Redesigning a minibinder for a fungal thioredoxin domain

The target was a thioredoxin domain-containing protein from Agaricomycetes.

Target sequence: MLGPVCVGSDLPIKVPVKEEAPDQEFKFETLTGKNVIIGVPGAFTGTCTRQIPGYVELYEKFKEKGVKDIYVVAVNDVFVMKAWKDSFGPNAAPLRFIADDKGAFTGALGLLFDASARLGSPRSKRHVLITQDTTVEQVIVEQVASELTVTAADKVLAFV

Starting binder sequence: DEERRRRYLREMRDILREFKEPDRVEDVMRNLRDFSIDELRQLLEQYRHAREQRRRRRRRASQ

All structures and binding outcomes here were predicted, with no experimental measurements behind them.

The first trial changed binder Phe19 to Leu, after which the target was predicted to be bound worse than by the starting design. Phe19, in the first helix, had rested against target Val7. The variant could not be placed reliably, so losing that contact was only a possible cause.

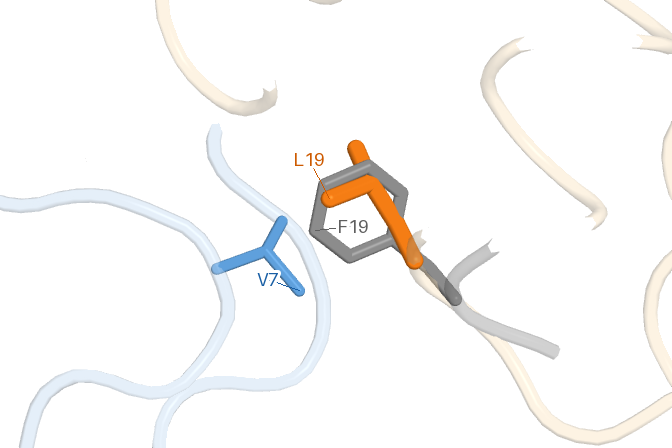
Phe19 to Leu near target Val7, with the old side chain gray, the new one orange and the target blue. These views use one predicted model apiece and draw its polar contacts as dashes; some don't hold up in repeat predictions, and the text doesn't count them.

The next change, binder Leu32 to Tyr, hurt predicted binding. Leu32, in the second helix, had grazed target Phe159. No dependable complex emerged with tyrosine, whose larger, polar-tipped ring may not have fitted there.

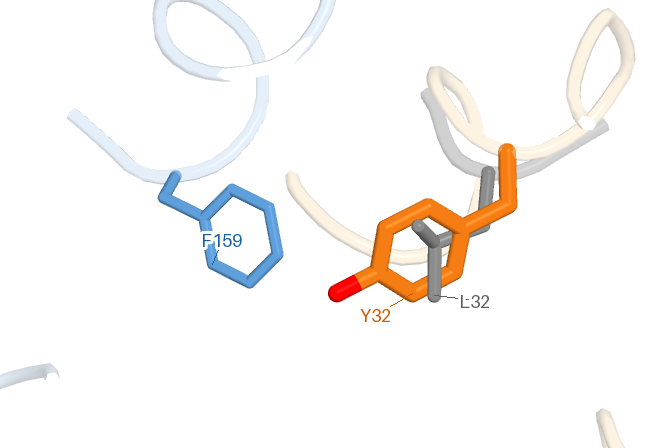
Leu32 to Tyr beside target Phe159.

With binder Arg24 changed to Met and Arg57 to His, computed affinity was lower than that of the running best. Arg24 had hydrogen-bonded to the backbone of target Phe159 and Val160, which methionine's side chain cannot do, while Arg57 had brushed target Cys6 through Ser9. The variant's placement was uncertain, and neither change could be blamed alone.

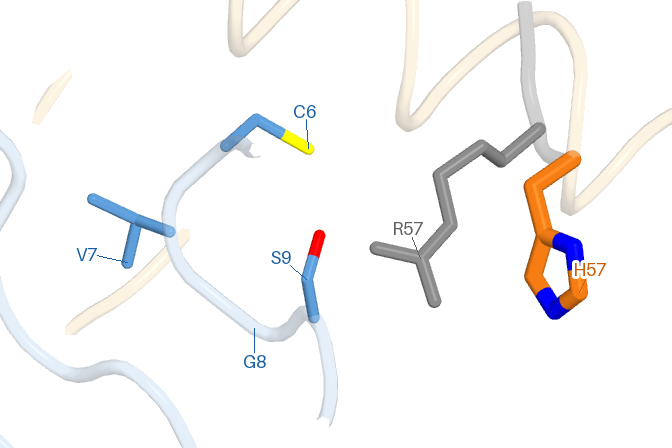
Arg57 to His near target Cys6, Val7, Gly8 and Ser9.

Binder Val28 to Phe appeared unfavorable to modelled binding. Val28 had sat against target Phe159 from the second helix. The variant had no trustworthy binding position, perhaps because a ring overcrowded a space suited to valine. The starting design remained the running best.

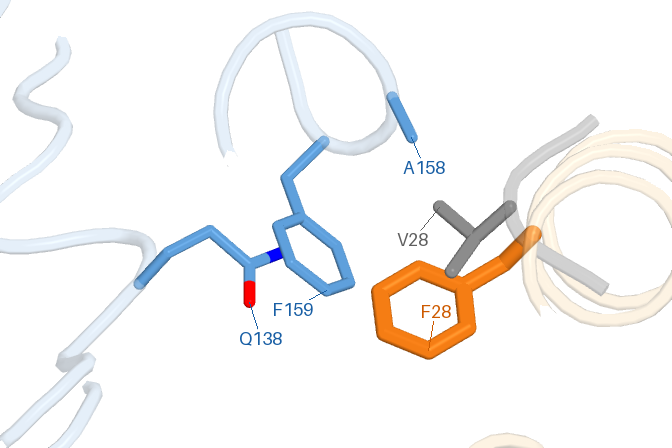
Val28 to Phe among target Gln138, Ala158 and Phe159.

Following binder Tyr47 to Glu, the target was predicted to be bound far better. Tyr47, in the third helix, had leaned on target Phe159. Glutamate instead hydrogen-bonded to target Gln138, and binder Lys20 gained a bond to the same residue. A glutamine amide can both donate and accept hydrogen bonds, so this polar arrangement plausibly suited the site better than the ring had. Glu47 was carried forward.

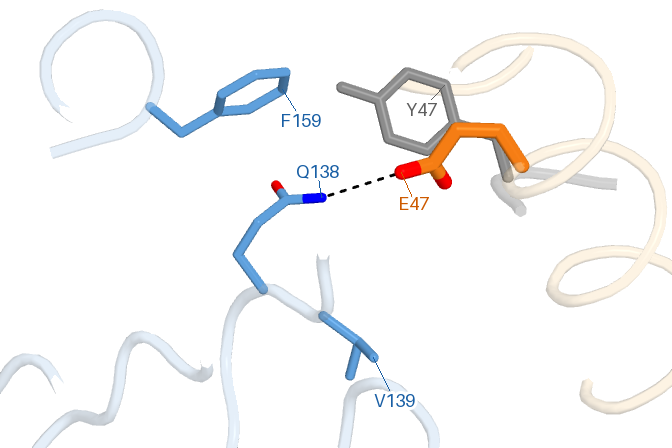
Tyr47 to Glu with target Gln138, Val139 and Phe159.

Changing binder Lys20 to Met and Val25 to Ala hurt predicted binding. Met20, in a loop, only skimmed target Gln138 where lysine had bonded to it, and position 25 had no lasting target contact either way. Elsewhere, binder Arg41 replaced Glu45 in bonding to target Gln143, and binder Ala50 replaced Phe19 against target Val7. The missing lysine bond was a likely cause, though it was not tested alone.

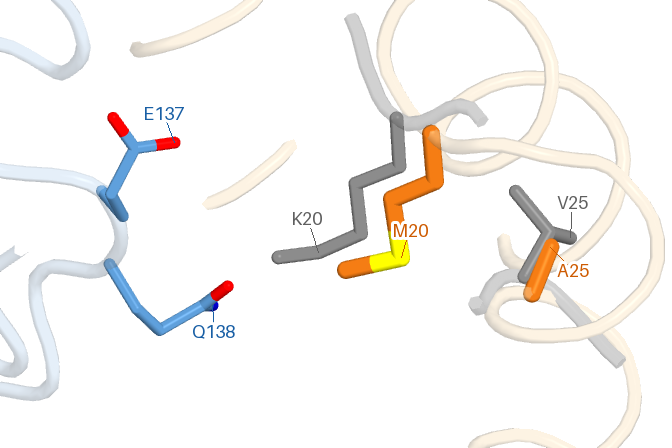
Lys20 to Met and Val25 to Ala, with target Glu137 and Gln138.

The variant with binder Asp34 to Glu and Leu43 to Ile had higher computed affinity and became the running best. Position 34 still grazed target Lys155, and position 43 still lay against target Val150 and Phe159. At target Val7, binder Ala50 took over from Phe19, and binder Gln53 gained a backbone hydrogen bond. However, binder Lys20 and Asn31 lost hydrogen bonds, and binder Arg24 approached the similarly charged target Lys65. These mixed shifts did not explain the gain.

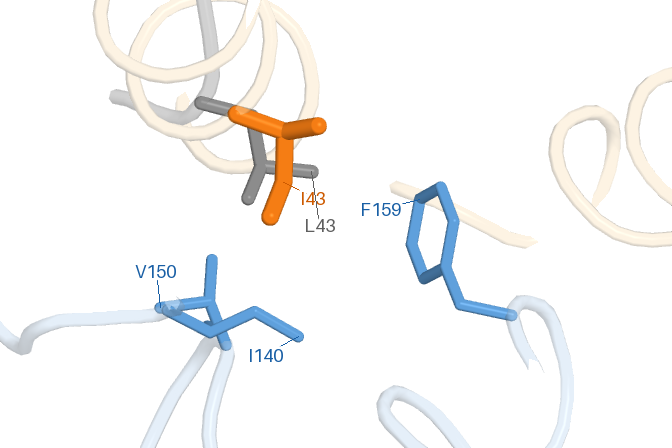
Leu43 to Ile with target Ile140, Val150 and Phe159.

Binder Gln53 to Met seemed inconsequential for predicted binding and was not kept. Methionine preserved the third helix's contact with target Cys6, but the hydrogen bond to target Val7's backbone disappeared, as did binder Arg57's to target Gly8. Those bonds apparently added little.

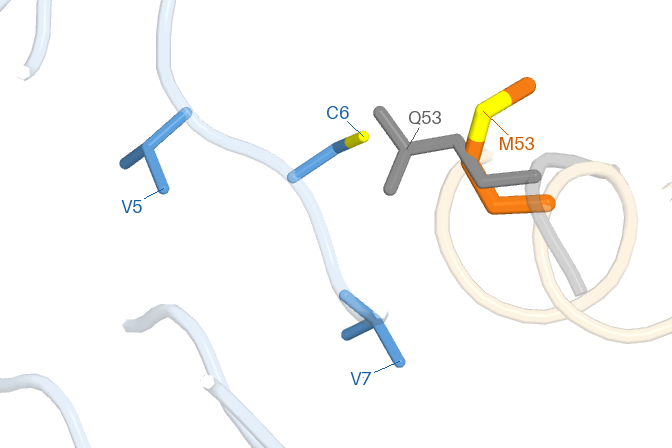
Gln53 to Met beside target Val5, Cys6 and Val7.

When binder Phe19 to Leu was tried again, the target was predicted to be bound better than by the running best, and the change was kept. This time neither side chain touched the target steadily. Binder Lys20, Arg24 and Asn31 regained hydrogen bonds to target Gln138, Phe159 and Ala158, respectively, and Arg24 moved clear of target Lys65. Binder Ala50's packing and Gln53's bond at target Val7 were lost. The benefit was probably indirect, and may have emerged because Phe19 no longer had a contact to lose.

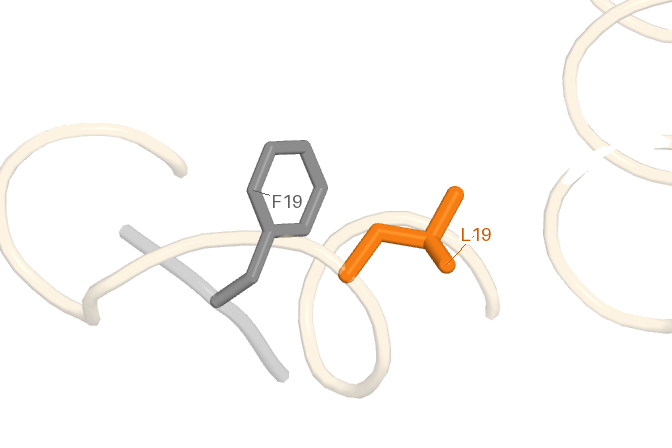
Phe19 to Leu, with no target residue close enough to draw.

Changing binder Leu32 to Val and His49 to Tyr helped predicted binding, and both were carried forward. Valine maintained the contact with target Phe159. Where histidine had made no steady contact, Tyr49 lay against target Pro4 and Cys6 and hydrogen-bonded to Pro4's backbone. Binder Ala50 returned to target Val7, while binder Gln46 let go of target Ile140 and Val141. Aromatic rings pack well on proline, making tyrosine a plausible contributor, though this trial did not separate the changes.

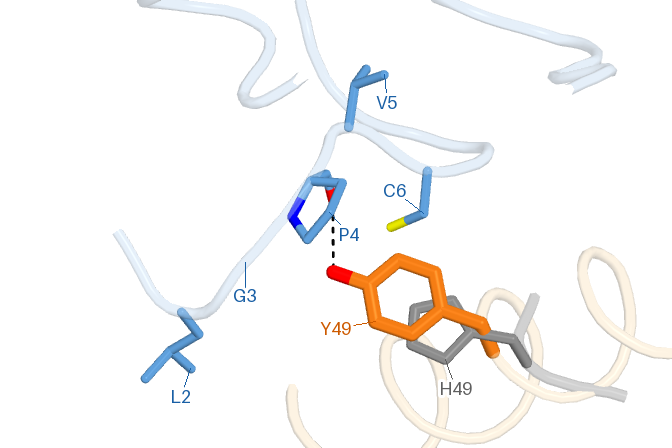
His49 to Tyr with target Leu2 through Cys6.

With binder Phe35 changed to Leu, computed affinity was far lower. From its loop, Phe35 had covered target Lys155, Ala158 and Phe159. The variant found no reliable placement, suggesting that leucine was too small to span this patch.

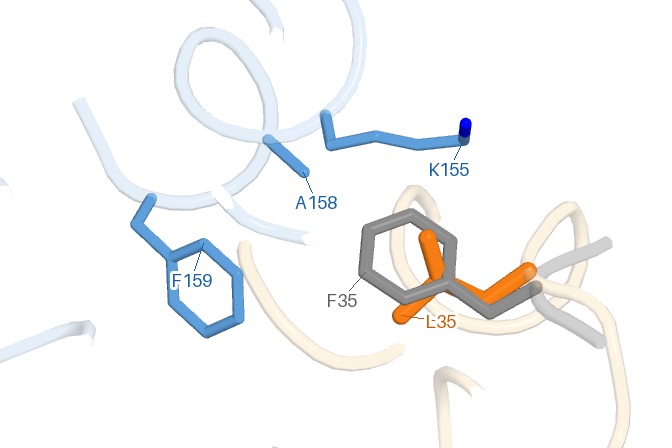
Phe35 to Leu near target Lys155, Ala158 and Phe159.

Binder Gln42 to Phe, placed in the running best, appeared strongly unfavorable to modelled binding. Both side chains packed against target Gln143 and Val150, but only glutamine hydrogen-bonded to target Thr149 and the Gln143 backbone. Binder Arg41 also lost its bond to Gln143. Binder Gln46 recovered its earlier contacts, which apparently could not compensate for this polar network.

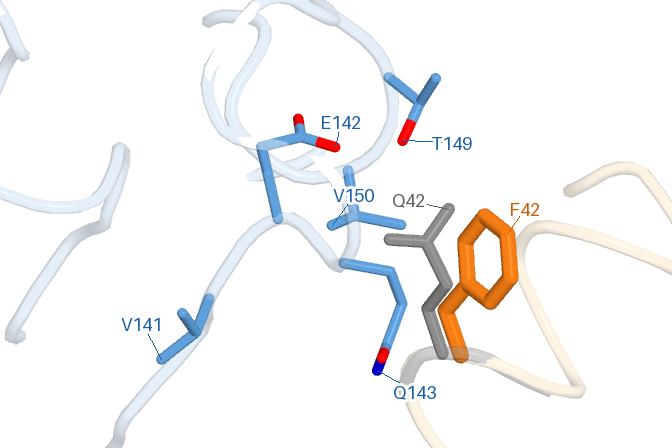
Gln42 to Phe with target Gln143, Thr149 and Val150.

Following binder Tyr49 to Gln, the target was predicted to be bound worse. Glutamine kept none of tyrosine's hold on target Pro4 and Cys6. Elsewhere, binder Asn31 lost its hydrogen bond, although binder Asp27 gained a salt bridge to target Lys65 and binder Gln46 regained target Ile140 and Val141. Since Val32 was still present, this supported a contribution from Tyr49 itself.

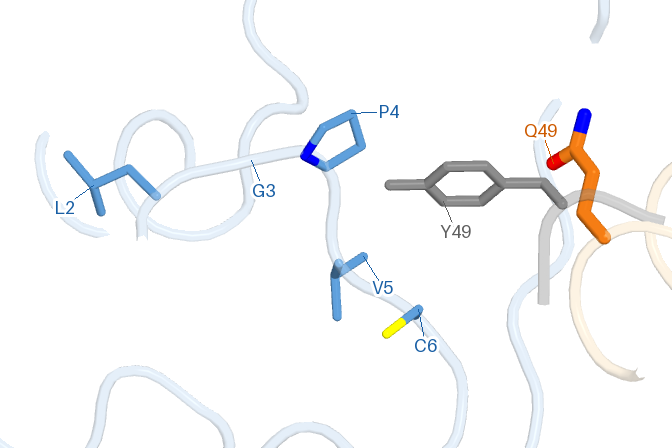
Tyr49 to Gln with target Leu2 through Cys6.

The binder Gln46 to Val change was about neutral for predicted binding and was not kept. Glutamine had touched target Val139, and valine touched target Val141 as well. This third-helix position seemed to tolerate either a polar or a small nonpolar side chain.

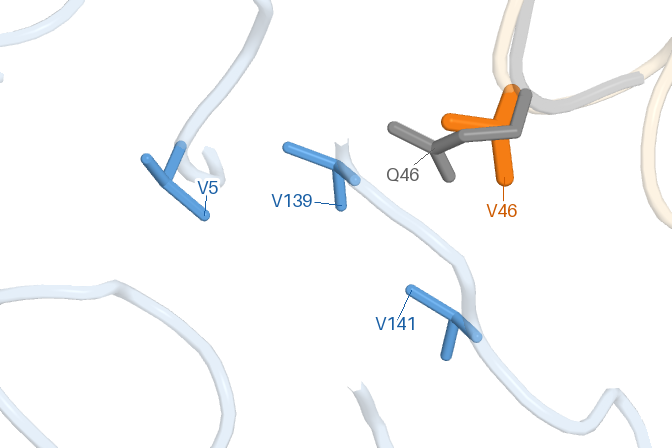
Gln46 to Val among target Val5, Val139 and Val141.

The computed affinity of the binder Asp27 to Glu variant roughly matched that of the running best, which stayed in place. Aspartate had grazed target Val160, whereas the longer glutamate formed a salt bridge with target Lys65. Competition from water may have left that pairing little net value.

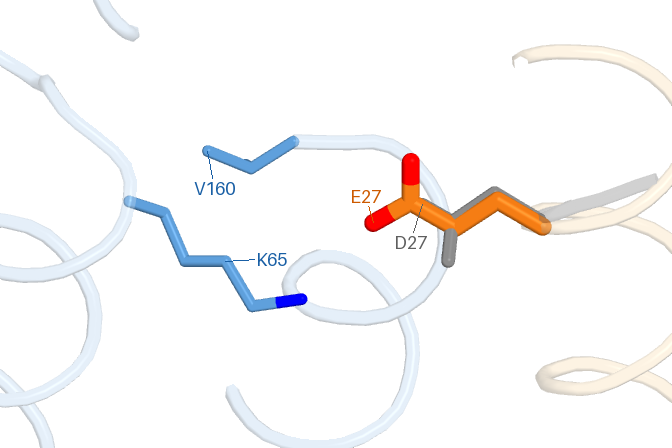
Asp27 to Glu with target Lys65 and Val160.

Together, binder Met12 to Leu and Glu39 to Phe appeared highly unfavorable to predicted binding. Met12 had made no lasting target contact, while Glu39 had lain against target Val150 and Lys155, forming a salt bridge with the lysine. The variant could not be positioned with confidence. Losing that charge pair was a likely cause, but an effect of Leu12 on the fold could not be excluded.

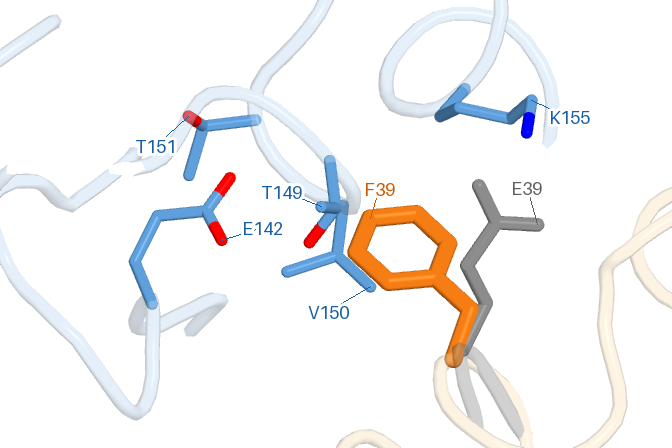
Glu39 to Phe, laid onto the earlier design's pose, near target Glu142, Val150 and Lys155.

The overall best design carried Phe19 to Leu, Leu32 to Val, Asp34 to Glu, Leu43 to Ile, Tyr47 to Glu and His49 to Tyr. It was predicted to bind far better than the start, with a confidently modelled interface.

Final binder sequence: DEERRRRYLREMRDILRELKEPDRVEDVMRNVREFSIDELRQILEQERYAREQRRRRRRRASQ

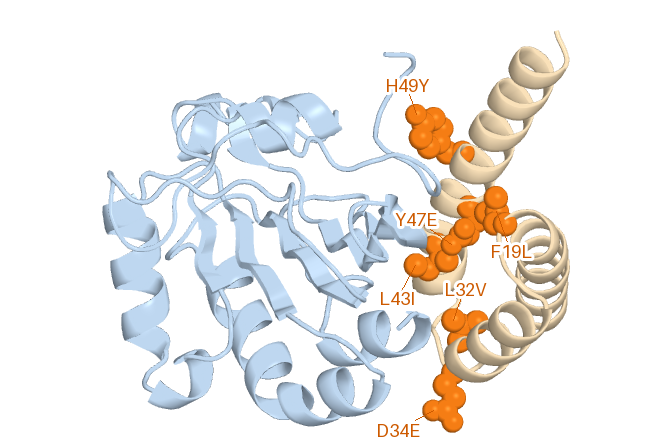
The final complex, with the target pale blue, the binder pale orange and side chains that differ from the start as orange spheres.

The predictions favored a nonpolar core around target Phe159, made of compact side chains at binder positions 28, 32 and 43 and an aromatic ring at 35. Around it, they favored matched polar partners: binder Glu47 and Lys20 for target Gln138, binder Gln42 for target Gln143 and Thr149, and probably binder Glu39 for target Lys155 and binder Arg24 for the target's C-terminal backbone. Binder Tyr49 extended the interface to target Pro4 and Cys6.

They disfavored aromatic rings at binder positions 28, 32, 42, 47 and probably 39, as well as removing the rings at 35 and 49. Extra contacts at 27 and 46 brought no clear predicted gain, and the better side chain at 19 depended on the rest of the binder.